# Nanobody edits against a gammaproteobacterial ankyrin repeat protein

The starting design was a 120-residue nanobody (VHH) set against a mostly helical surface of an ankyrin repeat domain-containing protein from Gammaproteobacteria. All structures and outcomes here are model predictions, untested by experiment. Numbering is sequential along each chain.

Target: MKKDKVKVTEEVLSDEKIKRFLDYRPYDQSSVDHHILLTAYRGLNESDFEKFIGFFQAENLDISAANKNGKTLLELAQQHNASEAYVNILQQAGS

Starting design: QVQLQESGGGLVQAGGSLRLSCAASGSIFSIFLTGWYRQAPGKQRELLASIFAGGTTSYADSVKDRFTISRDNAKNTVYLQINSLKPEDTAVYYCNSYARIGPGRSEQYWGQGTQVTVSS

Structure prediction before any mutation:
């Protein structure tokens, strides 16, 4: 019998705390859209990230913003193991 | 190109208020994000408040009860109302805007800063 992996606890972030990710700023001249998006990708679970994308796009921020190497977050996420849910969110938002 | 000009700083007694202004000129329609920062001597520059093109505002926890960011699109000016001032609010206050320069690309611009000095 295969055991399900269930989180014992799951932090539920308020909309206000999720929106605080919009306040991240790069140190350098990097795209602010990409920096905000990458920081949220690293810091939010998948359900909170989906909410975040809604807030992000409502501010006319660019989900396709590239890093200094010309890579979008979607392109970076597609190369990571265990990122399928985030990839799906990014693909649906960018379509 | 975008140019930003801060004004409204000065010397004020503790408990007082000031309204800082950040007037934008140049390619102003490409601006999508404006923020107010401050930097005290020997400290890192800190973000205080932001306003996005969509109108959402946000604040650092340290100032959210005392500072208000707002925008007058007709004057291309972003304001920071700073109330209940304390000596520790003494700093140079800067505005910063991000503007689109192409698909997926942006560039940031800074004003010259305006000094706020709060006497005890």

In the binder's CDR2, F52 lay against target L22, E59 and L61, while its neighbours hydrogen-bonded to target D23, R25 and E59. Binder F32 and L33 in CDR1 and Y98 in CDR3 gathered around target V32. Salt bridges joined binder R100 to target D33 and binder D61 to target R20.

1. F29S+G54K changed a CDR1 residue with no stable target contact and a glycine whose backbone bonded to target E59. Predicted affinity rose, and the mutant became the baseline. K54 kept that bond and packed against E59, which also gained bonds from the binder's A53 and G55 backbones. S29 stayed out of contact, so the lysine beside the acidic side chain seemed the likelier contributor.

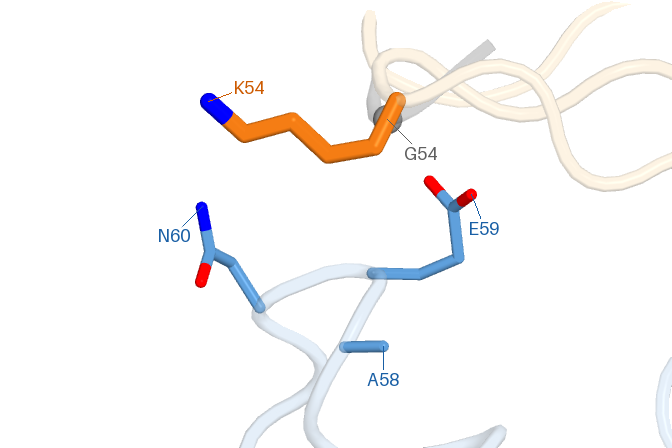
G54K near target A58, E59 and N60, with the old side chain gray, the new one orange and target residues blue. These views use one predicted model apiece and draw its polar contacts as dashes; some don't hold up in repeat predictions, and the text doesn't count them.

2. F52R+T56N replaced the ring lying on target L22, E59 and L61 and a threonine bonded to E59. The pair was predicted to impair binding severely. No reliable pose emerged, possibly because arginine suited the two leucines poorly.

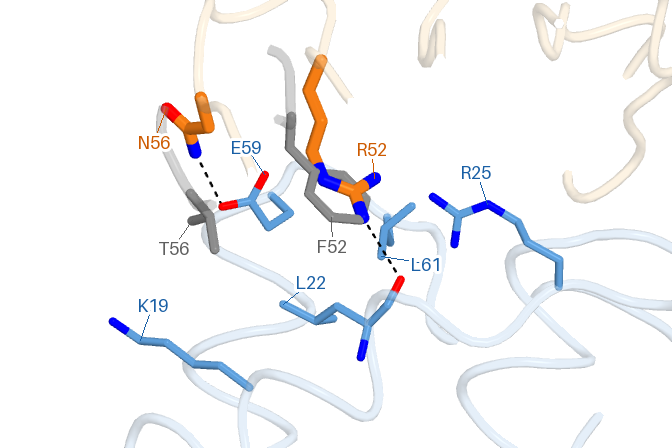
F52R+T56N near target L22, E59 and L61.

3. F32L+G104Y altered a ring touching target V32 and L61 and a glycine whose backbone bonded to target S31 and D62. Predicted affinity fell sharply. L32 retained only L61, while Y104 bonded to the S31 backbone and reached target A66. Reduced hydrophobic coverage or lost loop flexibility may have been responsible.

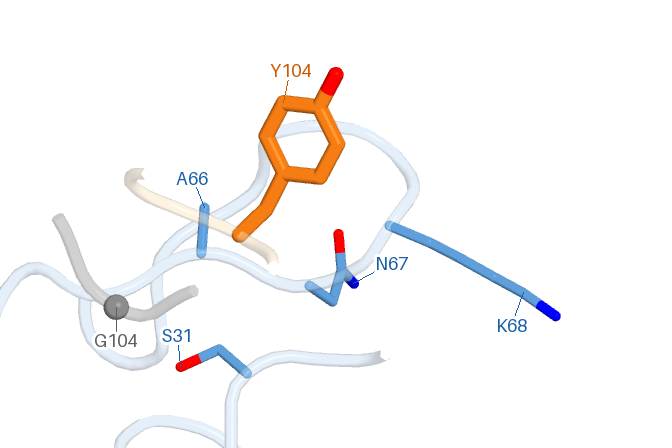
G104Y near target S31 and A66, with the old binder laid onto the new pose.

4. S58A removed a hydroxyl bonded to target D23. It was predicted to be neutral and was not kept. Alanine only grazed target K19, L22 and D23, suggesting that the bond was dispensable or offset by new packing nearby.

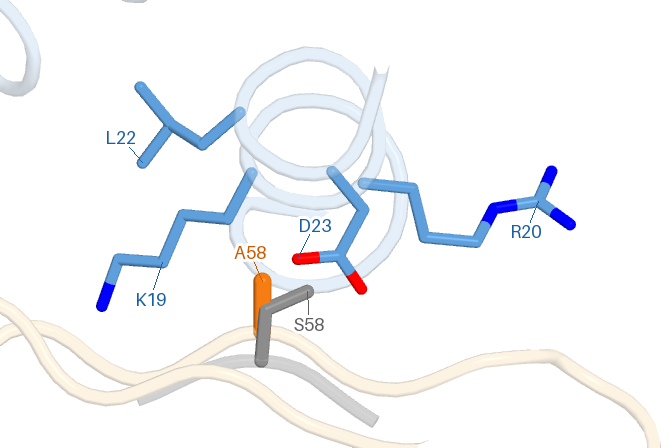
S58A near target K19, L22 and D23.

5. S58D replaced the same serine, the partner of target D23, with an acid. This mutant was predicted to bind far more weakly. It could not be placed with confidence, and repulsion from D23 was a plausible cause.

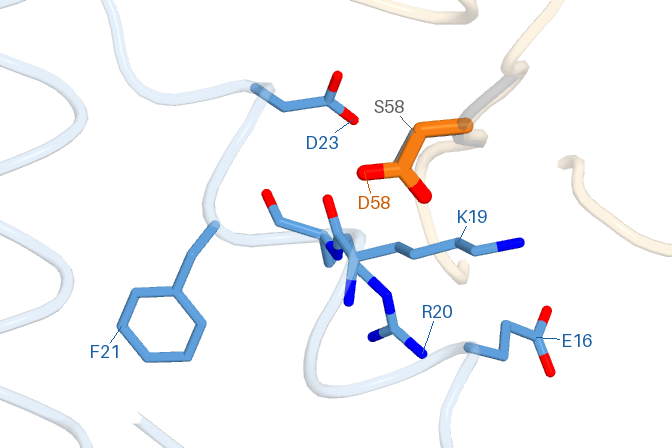
S58D near target K19, R20 and D23, laid onto the earlier design's pose.

6. Y98F+R100K edited the tyrosine against target R25 and V32 and the arginine paired with target D33. Together they were predicted to diminish binding greatly. With no dependable pose, the loss of the tyrosine hydroxyl could not be separated from that of arginine's broad charged group.

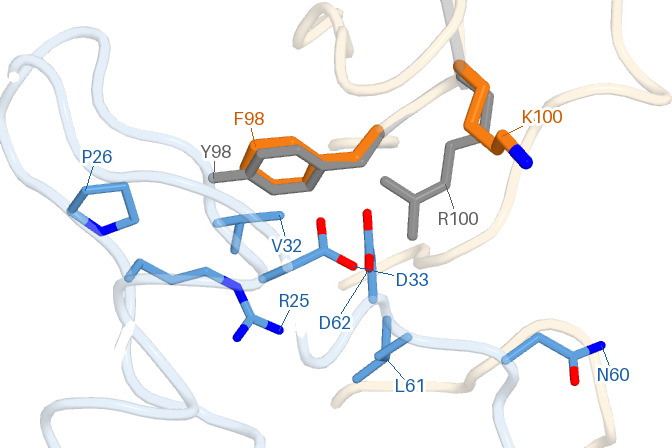
Y98F+R100K near target R25, V32 and D33, laid onto the earlier design's pose.

7. K54G removed the lysine resting on target E59, leaving binder S29 in place. The reversal was predicted to be deleterious. Position 54 lost steady contact, and binder A53 and G55 lost their bonds to E59. This isolated a contribution from lysine, which probably helped settle the loop around that glutamate.

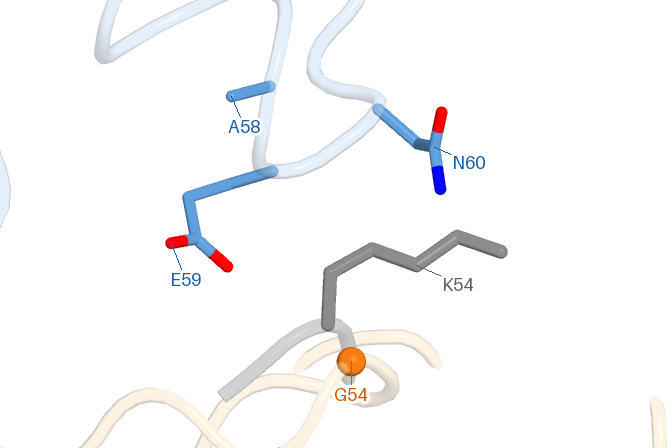
K54G near target A58, E59 and N60.

8. S50Y+F52E changed a serine bonded to target D23 and R25 and the ring on target L22, E59 and L61. Predicted affinity fell steeply, and no convincing pose was found. Tyrosine may have crowded the site, or glutamate may have been repelled by E59.

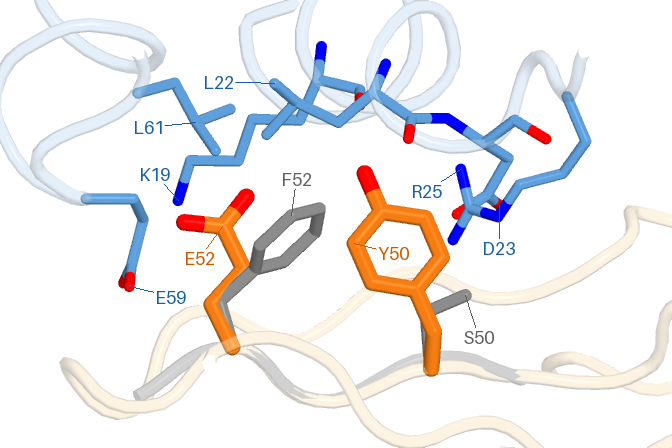
S50Y+F52E near target L22, D23, R25 and E59, laid onto the earlier design's pose.

9. G55P+Y59F replaced a glycine bonded through its backbone to target E59 and a tyrosine brushing target R20 and D23. The combination was predicted to be strongly deleterious. Neither new residue held a contact. Proline lacks a backbone amide hydrogen, which could explain the missing E59 bond.

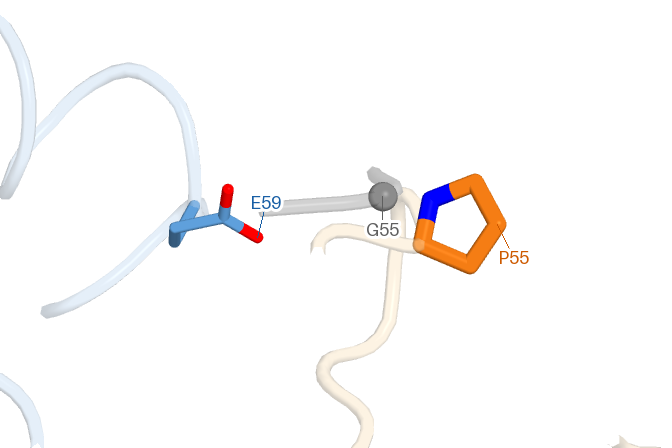
G55P near target E59.

10. Y59G removed that same tyrosine, only loosely in touch with target R20 and D23. The edit was predicted to improve binding and entered the baseline. The G59 backbone hydrogen-bonded to R20, perhaps because glycine let the main chain adjust.

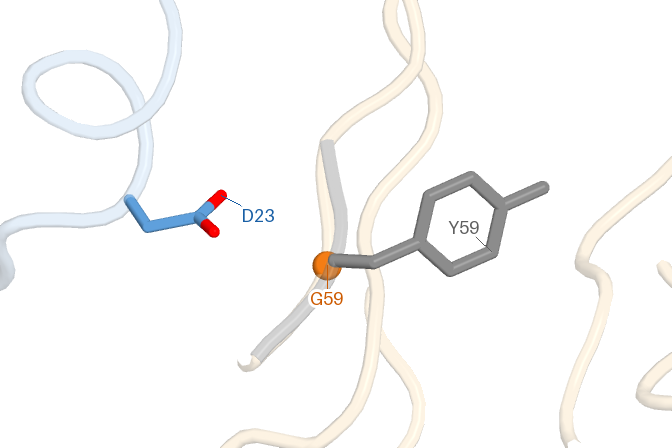
Y59G near target D23.

11. T56R+R100N changed the threonine that held target E59 through both side chain and backbone, and the arginine bridging to target D33. The mutant was predicted to bind much more weakly. Its pose was uncertain, plausibly because two separate polar anchors were disturbed at once.

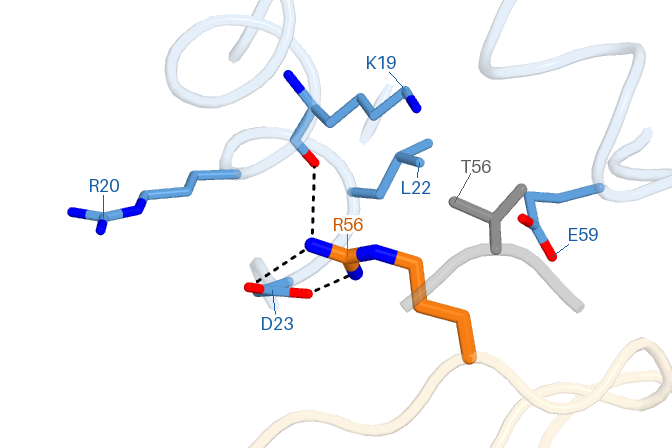
T56R near target K19, L22 and E59.

12. G55Y+T56R altered adjacent residues that both bonded to target E59. A large fall in predicted affinity followed. Y55 kept the backbone bond and lay against target K19 and E59, but R56 found no stable partner, and binder S50 and S58 lost their bonds to target D23. The added bulk probably unsettled CDR2.

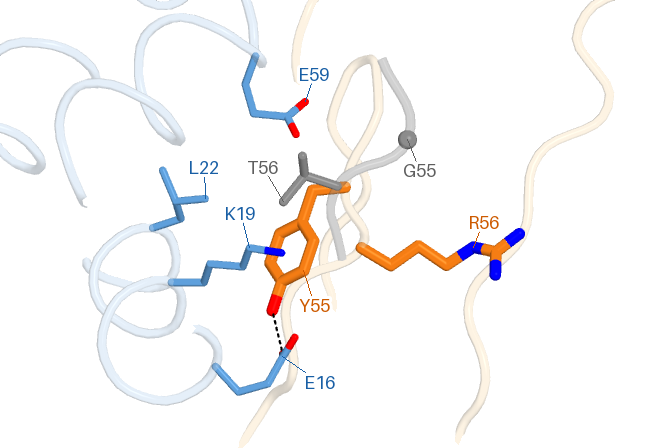
G55Y+T56R near target K19 and E59.

13. K54Y+T56W put aromatics in place of two residues that packed against and bonded to target E59. It was predicted to impair binding markedly. Y54 touched target A58, E59 and N60, and W56 touched target K19, L22 and E59, but neither hydrogen-bonded to E59. Broader packing apparently could not replace those bonds.

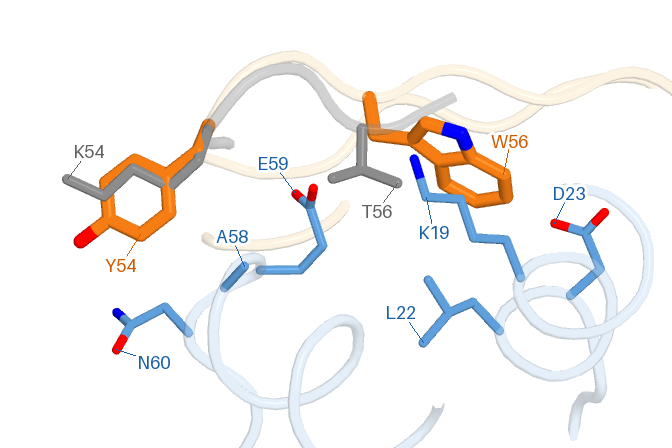
K54Y+T56W near target K19, L22, A58, E59 and N60.

14. T56Q+Y98E exchanged the threonine on target E59 and the ring on target R25 and V32. The edits were predicted to be highly deleterious, and no trustworthy pose resulted. Glutamine may have been too long to reproduce threonine's bonds, and glutamate too polar for V32.

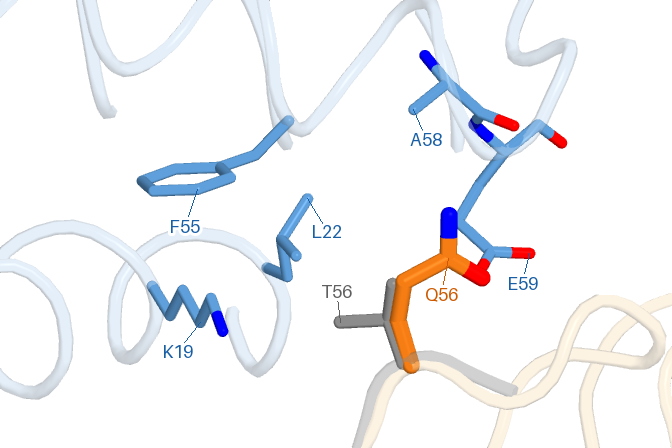
T56Q near target K19, L22 and E59, laid onto the earlier design's pose.

15. L33Q+S58T changed a leucine lying against target R25 and the serine bonded to target D23. The pair was predicted to boost binding, and both were carried forward. Q33 hydrogen-bonded to R25, while T58 kept the D23 bond and packed against target K19, R20 and D23. Binder D61 gained a salt bridge to target K17, although binder G104 lost its backbone bonds. Either the new polar contact or threonine's extra methyl group could have supplied the gain.

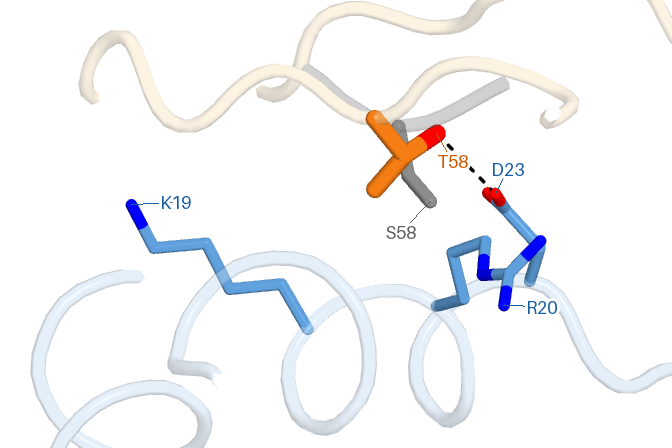
S58T near target K19, R20 and D23.

16. Q33D placed an acid where glutamine had bonded to target R25. Predicted affinity fell substantially. The aspartate formed a salt bridge with R25 but also sat close to target D23, whose repulsion likely outweighed the attraction.

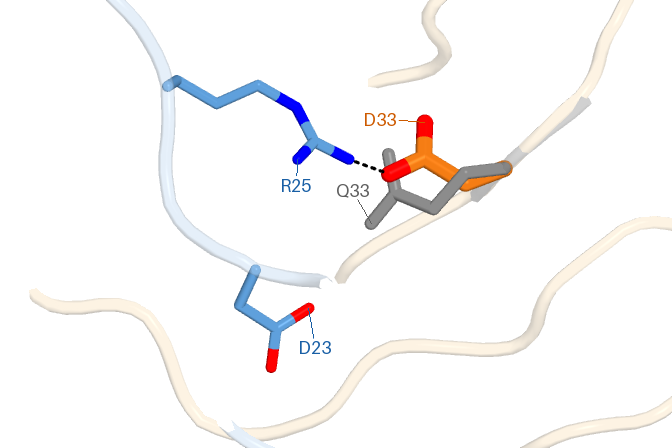
Q33D near target D23 and R25.

17. F32W enlarged the ring covering target V32 and L61. Predicted binding was essentially unchanged, so the baseline retained phenylalanine. Tryptophan preserved both contacts and reached target R25, suggesting room for a larger aromatic but little reward for it.

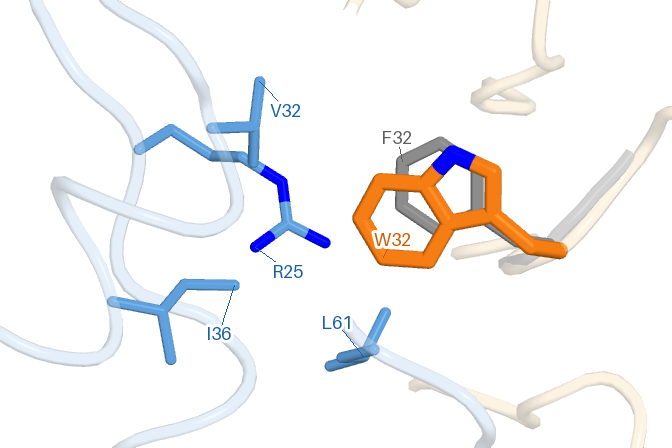
F32W near target R25, V32 and L61.

18. F32S+T56S shrank the ring on target V32 and L61 and the threonine on target K19 and E59. This was predicted to diminish binding drastically. The pose shifted, S32 scarcely reached its partners, and S56 lost the K19 contact and the side-chain bond to E59. Less nonpolar surface at either site may have loosened the fit.

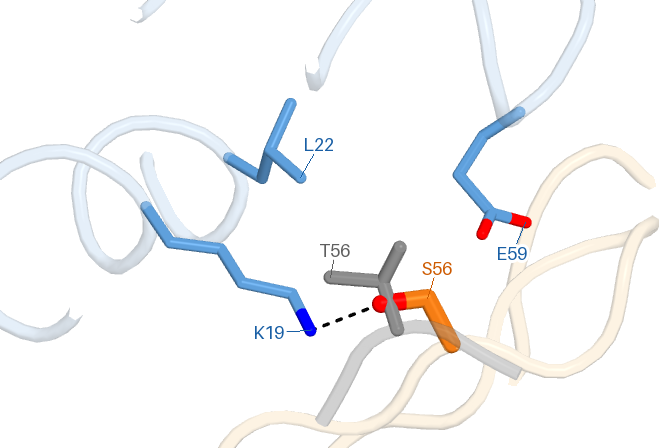
T56S near target K19, L22 and E59.

19. Y98F alone removed the hydroxyl from the ring against target R25 and V32. It was predicted to be neutral and was not adopted. Both contacts persisted, so the ring appeared sufficient. This pointed to R100K as the likelier problem in mutant 6, although the baseline had since changed.

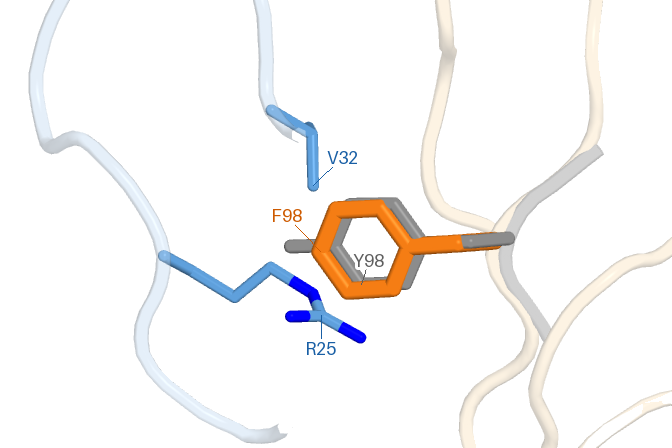
Y98F near target R25 and V32.

The best design was mutant 15, which carried F29S+L33Q+G54K+S58T+Y59G and was predicted to bind far more tightly than the starting design, with a confidently modelled interface.

Final design: QVQLQESGGGLVQAGGSLRLSCAASGSISSIFQTGWYRQAPGKQRELLASIFAKGTTTGADSVKDRFTISRDNAKNTVYLQINSLKPEDTAVYYCNSYARIGPGRSEQYWGQGTQVTVSS

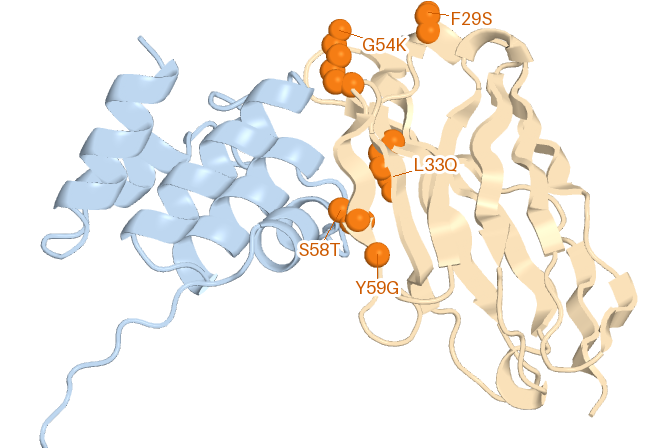
The final complex, with the target pale blue, the binder pale orange and side chains that differ from the start as orange spheres.

The predictions favoured a binder whose CDR2 surrounded target E59 with backbone hydrogen bonds from positions 53 to 56, with lysine at 54 and threonine at 56. They also favoured aromatic rings at binder positions 32, 52 and 98 over target L22, V32 and L61, and arginine at 100 opposite target D33. Binder F52, T56 and R100 were only ever changed alongside other residues, so their individual importance remained an inference.

Around target R20, D23 and R25, the preferred binder residues were uncharged: Q33, S50 and T58 for hydrogen bonding, with glycine at 59. Framework D61 and K64 added salt bridges to target K17, R20 and E16. The predictions argued against acids near target D23, against small residues at binder position 32, and against proline or bulky replacements at 55 and 56 that cost the loop its bonds to target E59.